Q: The target is flavodoxin from Anaerovibrio: MMMGKALVAYFSVGQETAKVAKMVAGVEHADLFEIVPSVPYKPGDMEWLSKTSRVTIEQKDYFCRPKMAVPLANAGDYDTIFFGFPIWMFDAPKIIYTFLESFSLQGKTLVPFATSGGSGRRETEKKLQEYFRDKPVKLLPLFELNGMSRQDVFDWHKKLVF

The starting design is a 93-residue minibinder: SDLDDPILRAYIEELESNPELLSAFLLYLFFFTDLDDEEFYAAVDDPVLREAYEMYKEIRRYLRDERGYSEAEINEAMEEVARRLYDGYMAGQ

Structure prediction before any mutation:
């Protein structure tokens, strides 16, 4: 039996999330989609101690949804969506929620993964669980994949339970 | 708890005694871990943020080389350190 197609979506400022996402796409034989903000983040945007920095405003606003440059085409083709991101202030970057809200989630299995050096996974997982509590999806645990080799990703992949 | 490790405690105490370095270390943890080494030094000129990045790498090397931790164990230990530093920083706000 072949399941429906799988997608690996990711948001990455540098290469670490992107590298892991590409490995996951390889072992899953999945299509790959980069979540690109319409306005790129700059280092000055990330000054969290500033009350006016872009990321401070975004991450503290429950309803913030930064715009994506390009929407996901053919989202209906995918039964399983992996989505990867660096953890920002113990949450997913708000553009991840823009992505999740840009197509129908009905009946999909969602597999979140993070690459942020082991900070904030448990709190981020809790926020994802709360976000999806009343949505018609199957949400897997938030996986921490920072620093993994291709073999580590393959071994992790074999342990997934859908 | 990894917070009982005297080497990790020494790093935590150094950070807690230096507010500028502590804030830079938290900034790195929250927003810059997606950059590899080359990308980080290309994007970041601030010497305090660079010092925080070097300390982050030192702590990870210590856990790998001296404690024999796997990447998963390092990530879990760094989560404890990050939480400890963040909670202390926020309590002082």
């Amino acid at each position: 039996m072949m399941m429906g197609k799988a997608l690996v979506a990711y948001f990455s400022v540098g290469q670490e999330t992107a590298k892991v996402a590409k490995m996951v796409a390889g072992v899953e034989h999945a299509d790959l989609f980069e979540i690109v903000p319409s306005v790129p983040y700059k280092p000055g945007d990330m000054e969290w101690l500033s009350k006016t920095s872009r990321v401070t405003i975004e991450q503290k606003d429950y309803f913030c949804r930064p715009k994506m440059a390009v929407p996901l085409a053919n989202a209906g083709d995918y039964d399983t969506i992996f989505f990867g991101f660096p953890i920002w202030m113990f949450d997913a970057p708000k553009i991840i929620y823009t992505f999740l809200e840009s197509f129908s989630l009905q009946g999909k299995t969602l597999v979140p993964f993070a690459t942020s050096g082991g900070s904030g996974r448990r709190e981020t997982e809790k926020k994802l669980q709360e976000y999806f509590r009343d949505k018609p999806v199957k949400l897997l645990p938030l996986f921490e994949l920072n620093g993994m080799s291709r073999q580590d990703v393959f071994d992790w992949h074999k342990k997934l339970v859908f | 708890s990894d917070l009982d490790d005297p080497i990790l405690r020494a790093y935590i105490e150094e950070l807690e005694s230096n507010p500028e370095l502590l804030s830079a270390f938290l900034l790195y943890l929250f927003f810059f871990t997606d950059l590899d080494d080359e990308e980080f030094y290309a994007a970041v000129d601030d010497p305090v943020l660079r010092e925080a990045y070097e300390m982050y790498k030192e702590i990870r090397r210590y856990l790998r080389d001296e404690r024999g931790y796997s990447e998963a164990e390092i990530n879990e230990a760094m989560e404890e350190v990050a939480r400890r530093l963040y909670d202390g920083y926020m309590a002082g706000q």

How does it sit on the target?

A: All the structures and changes in binding here come from computation, not measurement. The binder's second helix lays L26, L27, F30 and F31 against a hydrophobic patch around target W48. The following loop sets binder D34 against the target stretch from S12 to T17. The fifth helix runs past target G118 to E123 and reaches W48 with its own Y86 and Y89.

Q: Binder D36 sits in that loop, near the like charge of target E16. Does D36I favour binding or disfavour it?

A: It is predicted to disfavour it relative to the parent, meaning the best design so far. No reliable pose emerges. Any relief from repulsion may be outweighed by putting a branched, greasy side chain in a polar loop.

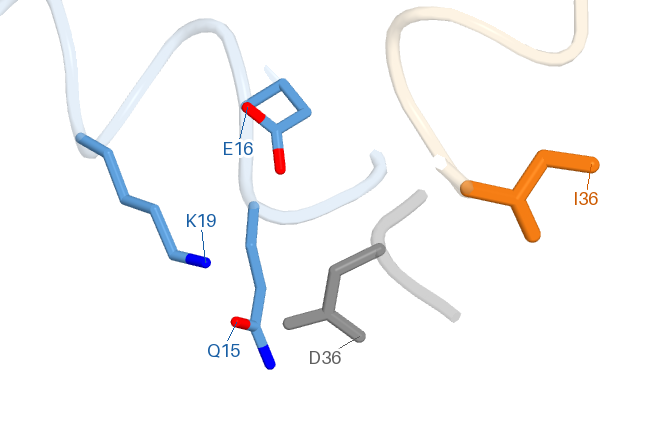
D36I near target Q15, E16 and K19, with the old side chain gray, the new one orange and target residues blue. Each close-up shows one of several predicted models, with close polar atoms joined by dashes; some don't hold up in repeat predictions, and the text doesn't count them.

Q: Binder L26, in the second helix, rests against target W48. How should L26K rank against the parent?

A: Below it in predicted binding, with the placement uncertain. A charged lysine is probably a poor replacement for leucine against the indole ring.

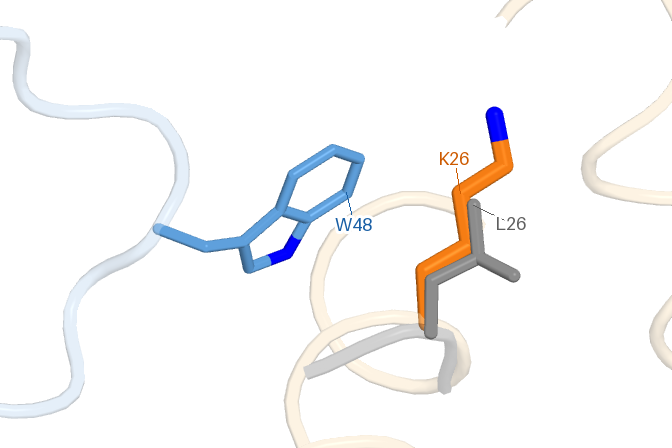
L26K beside target W48, laid onto the parent's pose.

Q: Is D36W, replacing the aspartate near target E16 with a large aromatic, an improvement?

A: No, it is a predicted step backward, without a dependable pose. Both hydrophobic replacements lose ground, suggesting that aspartate's small size or polarity is useful despite the neighbouring charge.

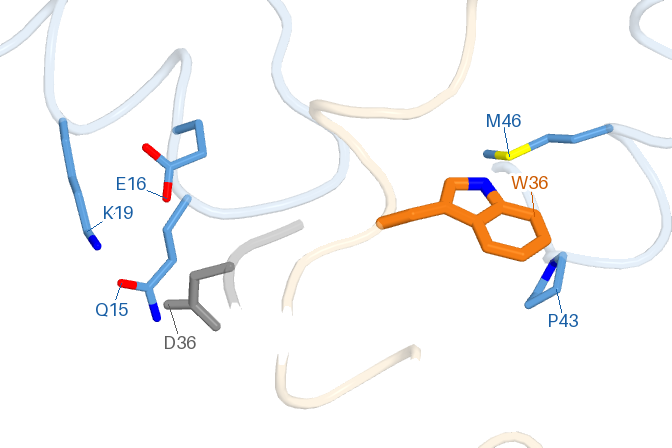
D36W on the parent's pose, with target Q15, E16, K19, P43 and M46.

Q: Binder Y86, in the fifth helix, contacts target W48 and F90. Does Y86D help binding or hinder it?

A: It is expected to hinder it, and the complex is poorly defined. Aspartate presumably gives up the ring's packing and brings a charge to an aromatic patch.

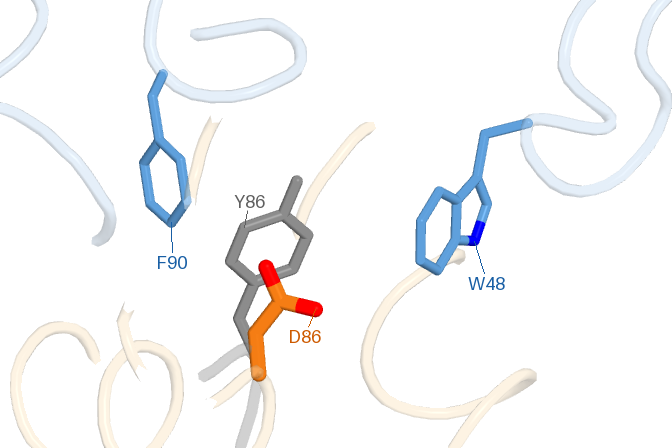
Y86D on the parent's pose, beside target W48 and F90.

Q: A turn further along, binder Y89 lies against target W48 and L49. Where does Y89F rank?

A: Below the parent in the predictions, with no trustworthy pose. Only a hydroxyl is removed, and it has no modelled hydrogen bond to the target, so the contacts do not explain the loss.

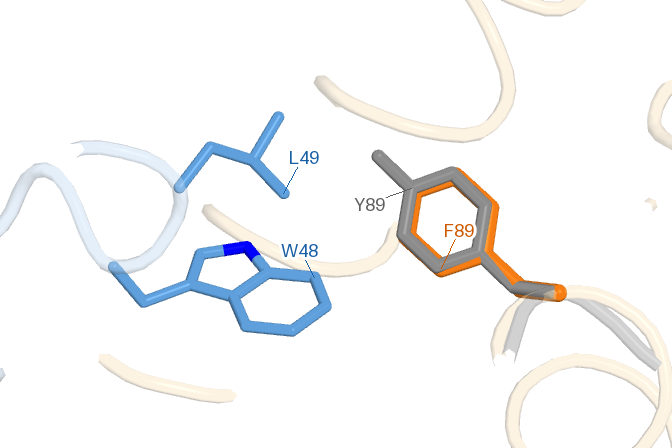
Y89F on the parent's pose, beside target W48 and L49.

Q: The binder's loop residue D34 hydrogen-bonds to target S12 and T17 and to the backbone of V13, G14 and T17. Is D34Y an improvement?

A: No, predicted binding worsens and the pose is unsettled. This part of a flavodoxin normally cradles the flavin's phosphate. A compact carboxylate probably satisfies its hydrogen-bond donors in a way that bulky, neutral tyrosine cannot.

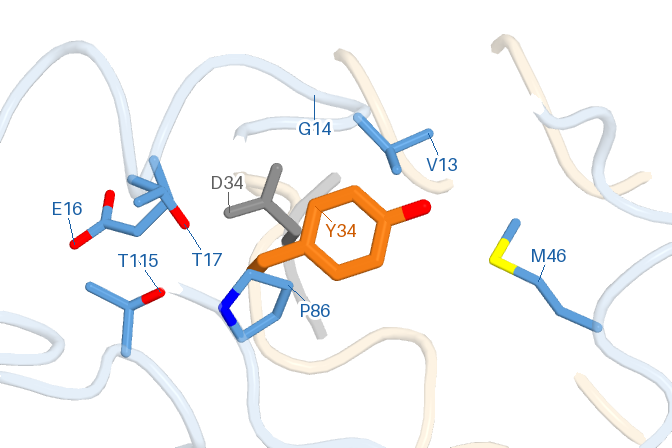
D34Y among target residues including V13, G14, T17 and P86.

Q: Binder M78, in the fifth helix, only grazes target G117 and G118. Does M78I favour binding or disfavour it?

A: It favours it in the predictions, and this design becomes the parent. I78 settles against target G118, and binder T33 gains a hydrogen bond to the backbone of target S116, while binder E79 loses contact with target S119. The less flexible isoleucine may fit better against a glycine-rich loop.

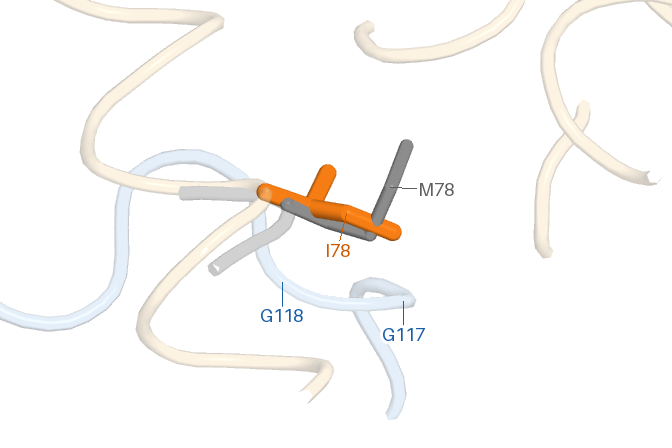
M78I beside target G117 and G118.

Q: In the same helix, binder E76 forms a salt bridge with target R122. How does E76A rank against the new parent?

A: Far below it in predicted binding, with no reliable placement. Alanine suits a helix, so the lost charge pairing is the likelier cause.

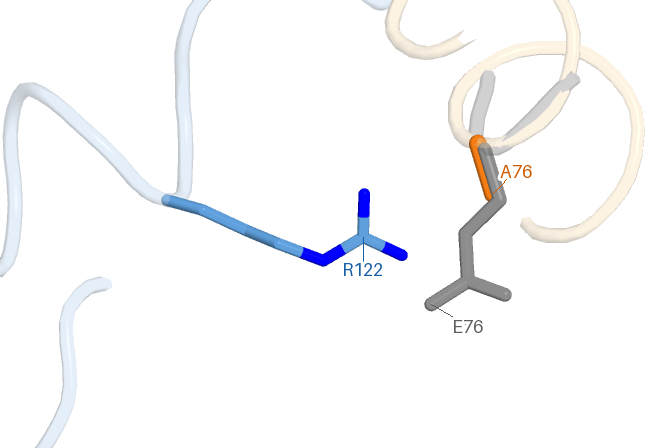
E76A on the parent's pose, beside target R122.

Q: Binder E79 also pairs with target R122, touches G118 and G120, and hydrogen-bonds to the backbone of R121 and R122. Is E79D an improvement?

A: Yes, a predicted improvement, carried forward with M78I. D79 keeps the salt bridge, contacts target S119 and hydrogen-bonds to the backbone of G120. Binder Y56 now meets target G117, and binder N75 hydrogen-bonds to target N146. The shorter acid may let the helix sit more comfortably along this loop.

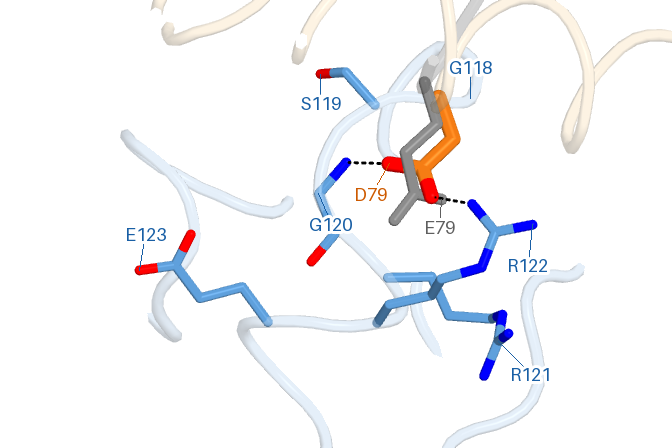
E79D alongside target G118 through E123.

Q: Binder E39, in the third helix, lies against target G14 and Q15 and hydrogen-bonds to the latter's backbone. Does E39V help or hinder binding?

A: Neither, it seems from the predictions, so the parent stays. V39 only brushes target Q15, and binder N75 loses its bonds to target N146, while binder D34 gains contact with target V13. The glutamate's contacts appear dispensable, or their loss is offset.

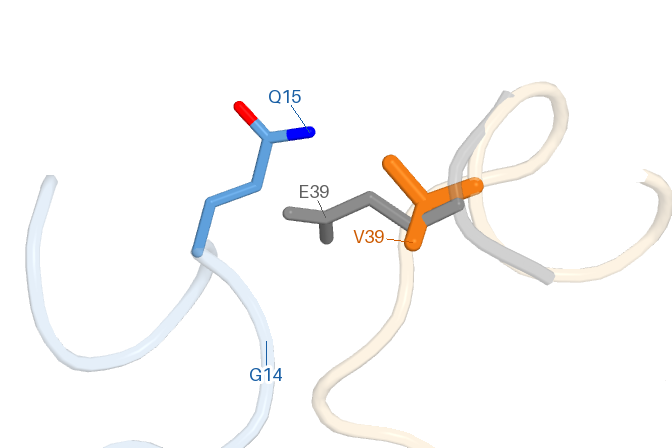
E39V beside target G14 and Q15.

Q: Binder L27, in the second helix, contacts target M46 and W48. Where does L27F rank?

A: Far below the parent in computed binding. F27 keeps both partners and adds target E47, but binder L26 and F30 lose target W48, and binder F31 loses target M46. Although other binder residues reach W48, the larger ring seems to disrupt its neighbours' packing.

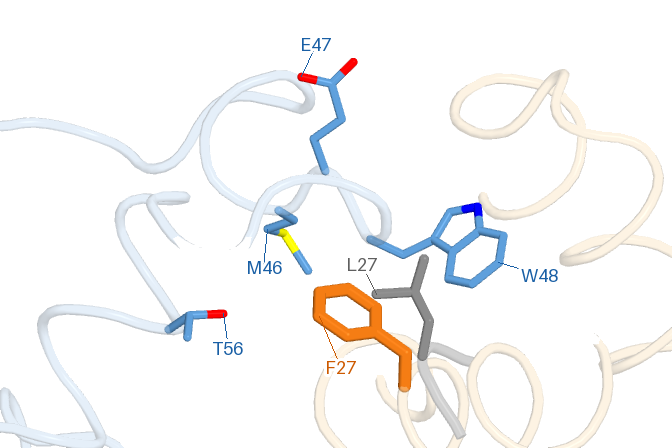
L27F with target M46, E47, W48 and T56.

Q: Next door, binder L26 still leans on target W48. Is L26F an improvement?

A: No, it is a large predicted step backward. F26 still meets W48, and some contacts appear elsewhere, but binder T33 and Y56 lose target G117. The added bulk may alter how the binder sits, though the contacts explain the size of the loss only partly.

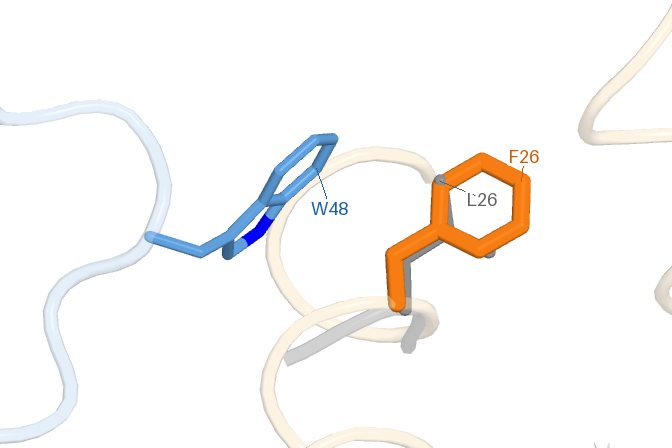
L26F beside target W48.

Q: Back at binder E39, against target G14 and Q15, does E39P favour binding or disfavour it?

A: It strongly disfavours it in the predictions, leaving no dependable pose. Since valine is tolerated here, the likely trouble is proline itself, which restricts the backbone and lacks the amide hydrogen used in helical bonding.

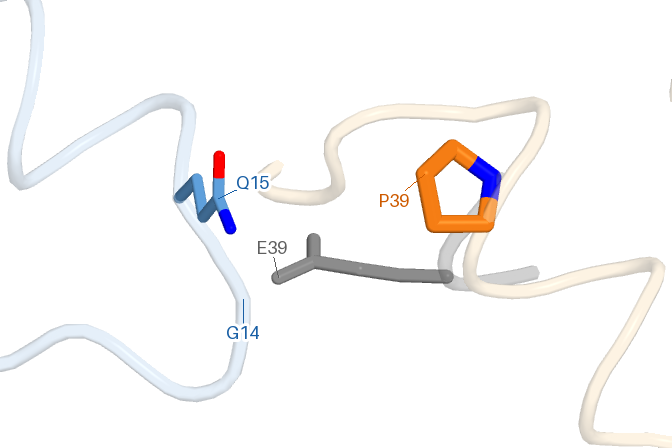
E39P beside target G14 and Q15.

Q: The binder's loop residue L35 touches target V13. How should L35F be ranked?

A: Above the parent in predicted binding, so it joins M78I/E79D. F35 covers target G14 as well as V13, and that broader surface plausibly accounts for the gain. It comes even though binder N75 loses its bonds to target N146 and binder D79 its salt bridge to target R122.

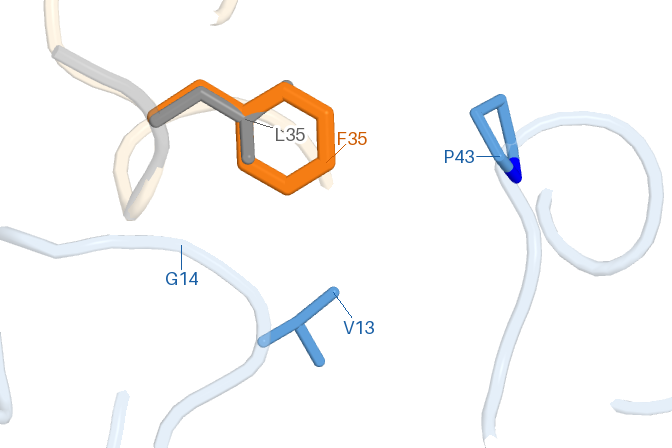
L35F with target V13, G14 and P43.

Q: Binder D79 now contacts target S119 and bonds to the backbone of G120. Is going back with D79E an improvement?

A: No, it is a predicted step backward. Glutamate recovers the salt bridge to target R122 and the bonds to the backbone of R121 and R122. Aspartate nevertheless wins with or without binder F35, suggesting that fit beside target S119 and G120 matters more than those bonds.

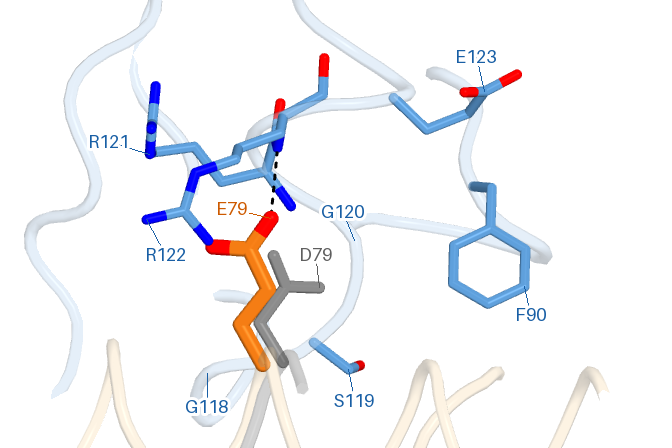
D79E with target F90 and G118 through E123.

Q: Binder L29, in the second helix, makes only glancing contact with target I87, G117 and S119. Does L29P help or hinder binding?

A: It is predicted to hinder it greatly. P29 has no consistent target contact and the binder shifts, with its L26 and F30 leaving target W48 and its F30 meeting target S116 and S119. Proline probably distorts the helix that presents the hydrophobic face.

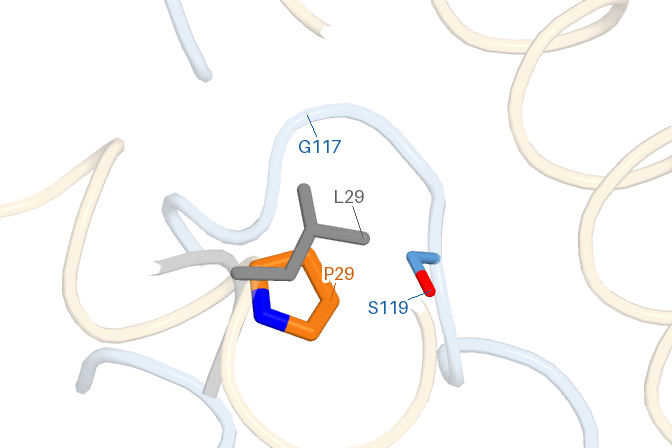
L29P near target G117 and S119.

Q: Where does E39T rank, given binder E39's contacts with target G14 and Q15?

A: About level with the parent in predicted binding, and it is not kept. T39 just skims target Q15, while contacts appear elsewhere, including binder D34 with target S12 and binder Y86 with target M89. As with valine, the charge seems unnecessary here.

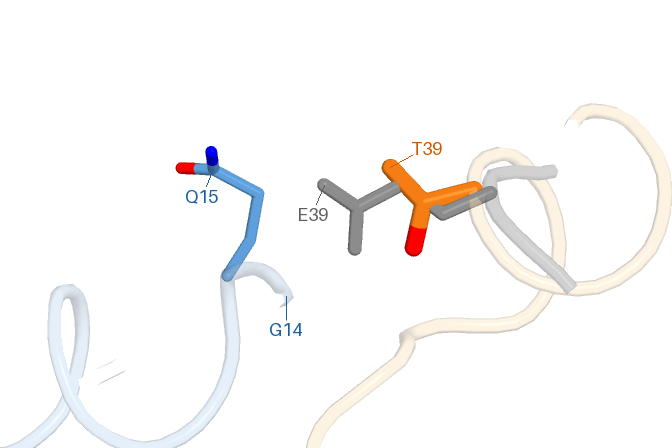
E39T beside target G14 and Q15.

Q: Is L26V, shortening the binder leucine that rests on target W48, an improvement?

A: No, predicted binding is far worse. V26 makes no steady target contact, binder L27 loses target M46, and binder F32 loses target P43. Valine is probably too short, and it also suits helices less. With lysine and phenylalanine losing too, this position seems to need leucine's shape as well as its hydrophobicity.

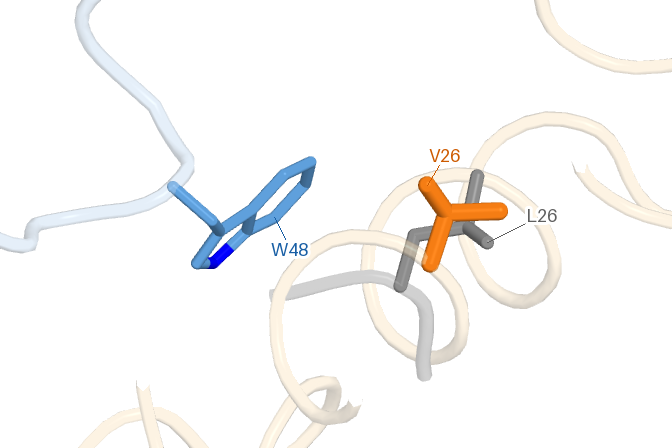
L26V beside target W48.

Q: Which design comes out best overall?

A: L35F/M78I/E79D, which has a confidently modelled interface and is predicted to bind far better than the start. Its sequence is: SDLDDPILRAYIEELESNPELLSAFLLYLFFFTDFDDEEFYAAVDDPVLREAYEMYKEIRRYLRDERGYSEAEINEAIDEVARRLYDGYMAGQ

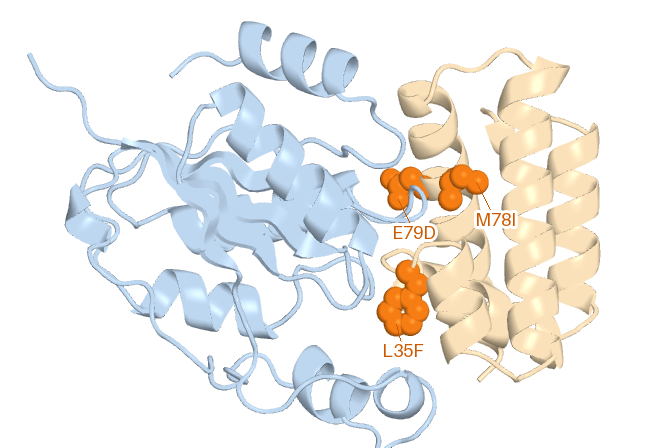
The final complex, with the target pale blue, the binder pale orange and the L35F/M78I/E79D side chains as orange spheres.

Q: What does this target want from a binder?

A: The predictions favour a closely fitted hydrophobic face around target M46, W48 and F90, with leucines at binder positions 26 and 27 and tyrosines at 86 and 89. Binder F30 and F31 are central to that face, though no substitution tests them.

At target S12 to T17, they favour binder D34 as a small hydrogen-bond acceptor, an aromatic F35 beside it, and aspartate over a hydrophobic residue at 36. Along target G117 to R122, they favour the binder's branched I78, its short acid D79, and E76 to pair with arginine.

Binder position 39 tolerates valine or threonine. The changes to avoid are proline at 29 or 39, extra bulk at 26, 27 or 34, a shorter side chain at 26, charge at 26 or 86, and loss of the acid at 76.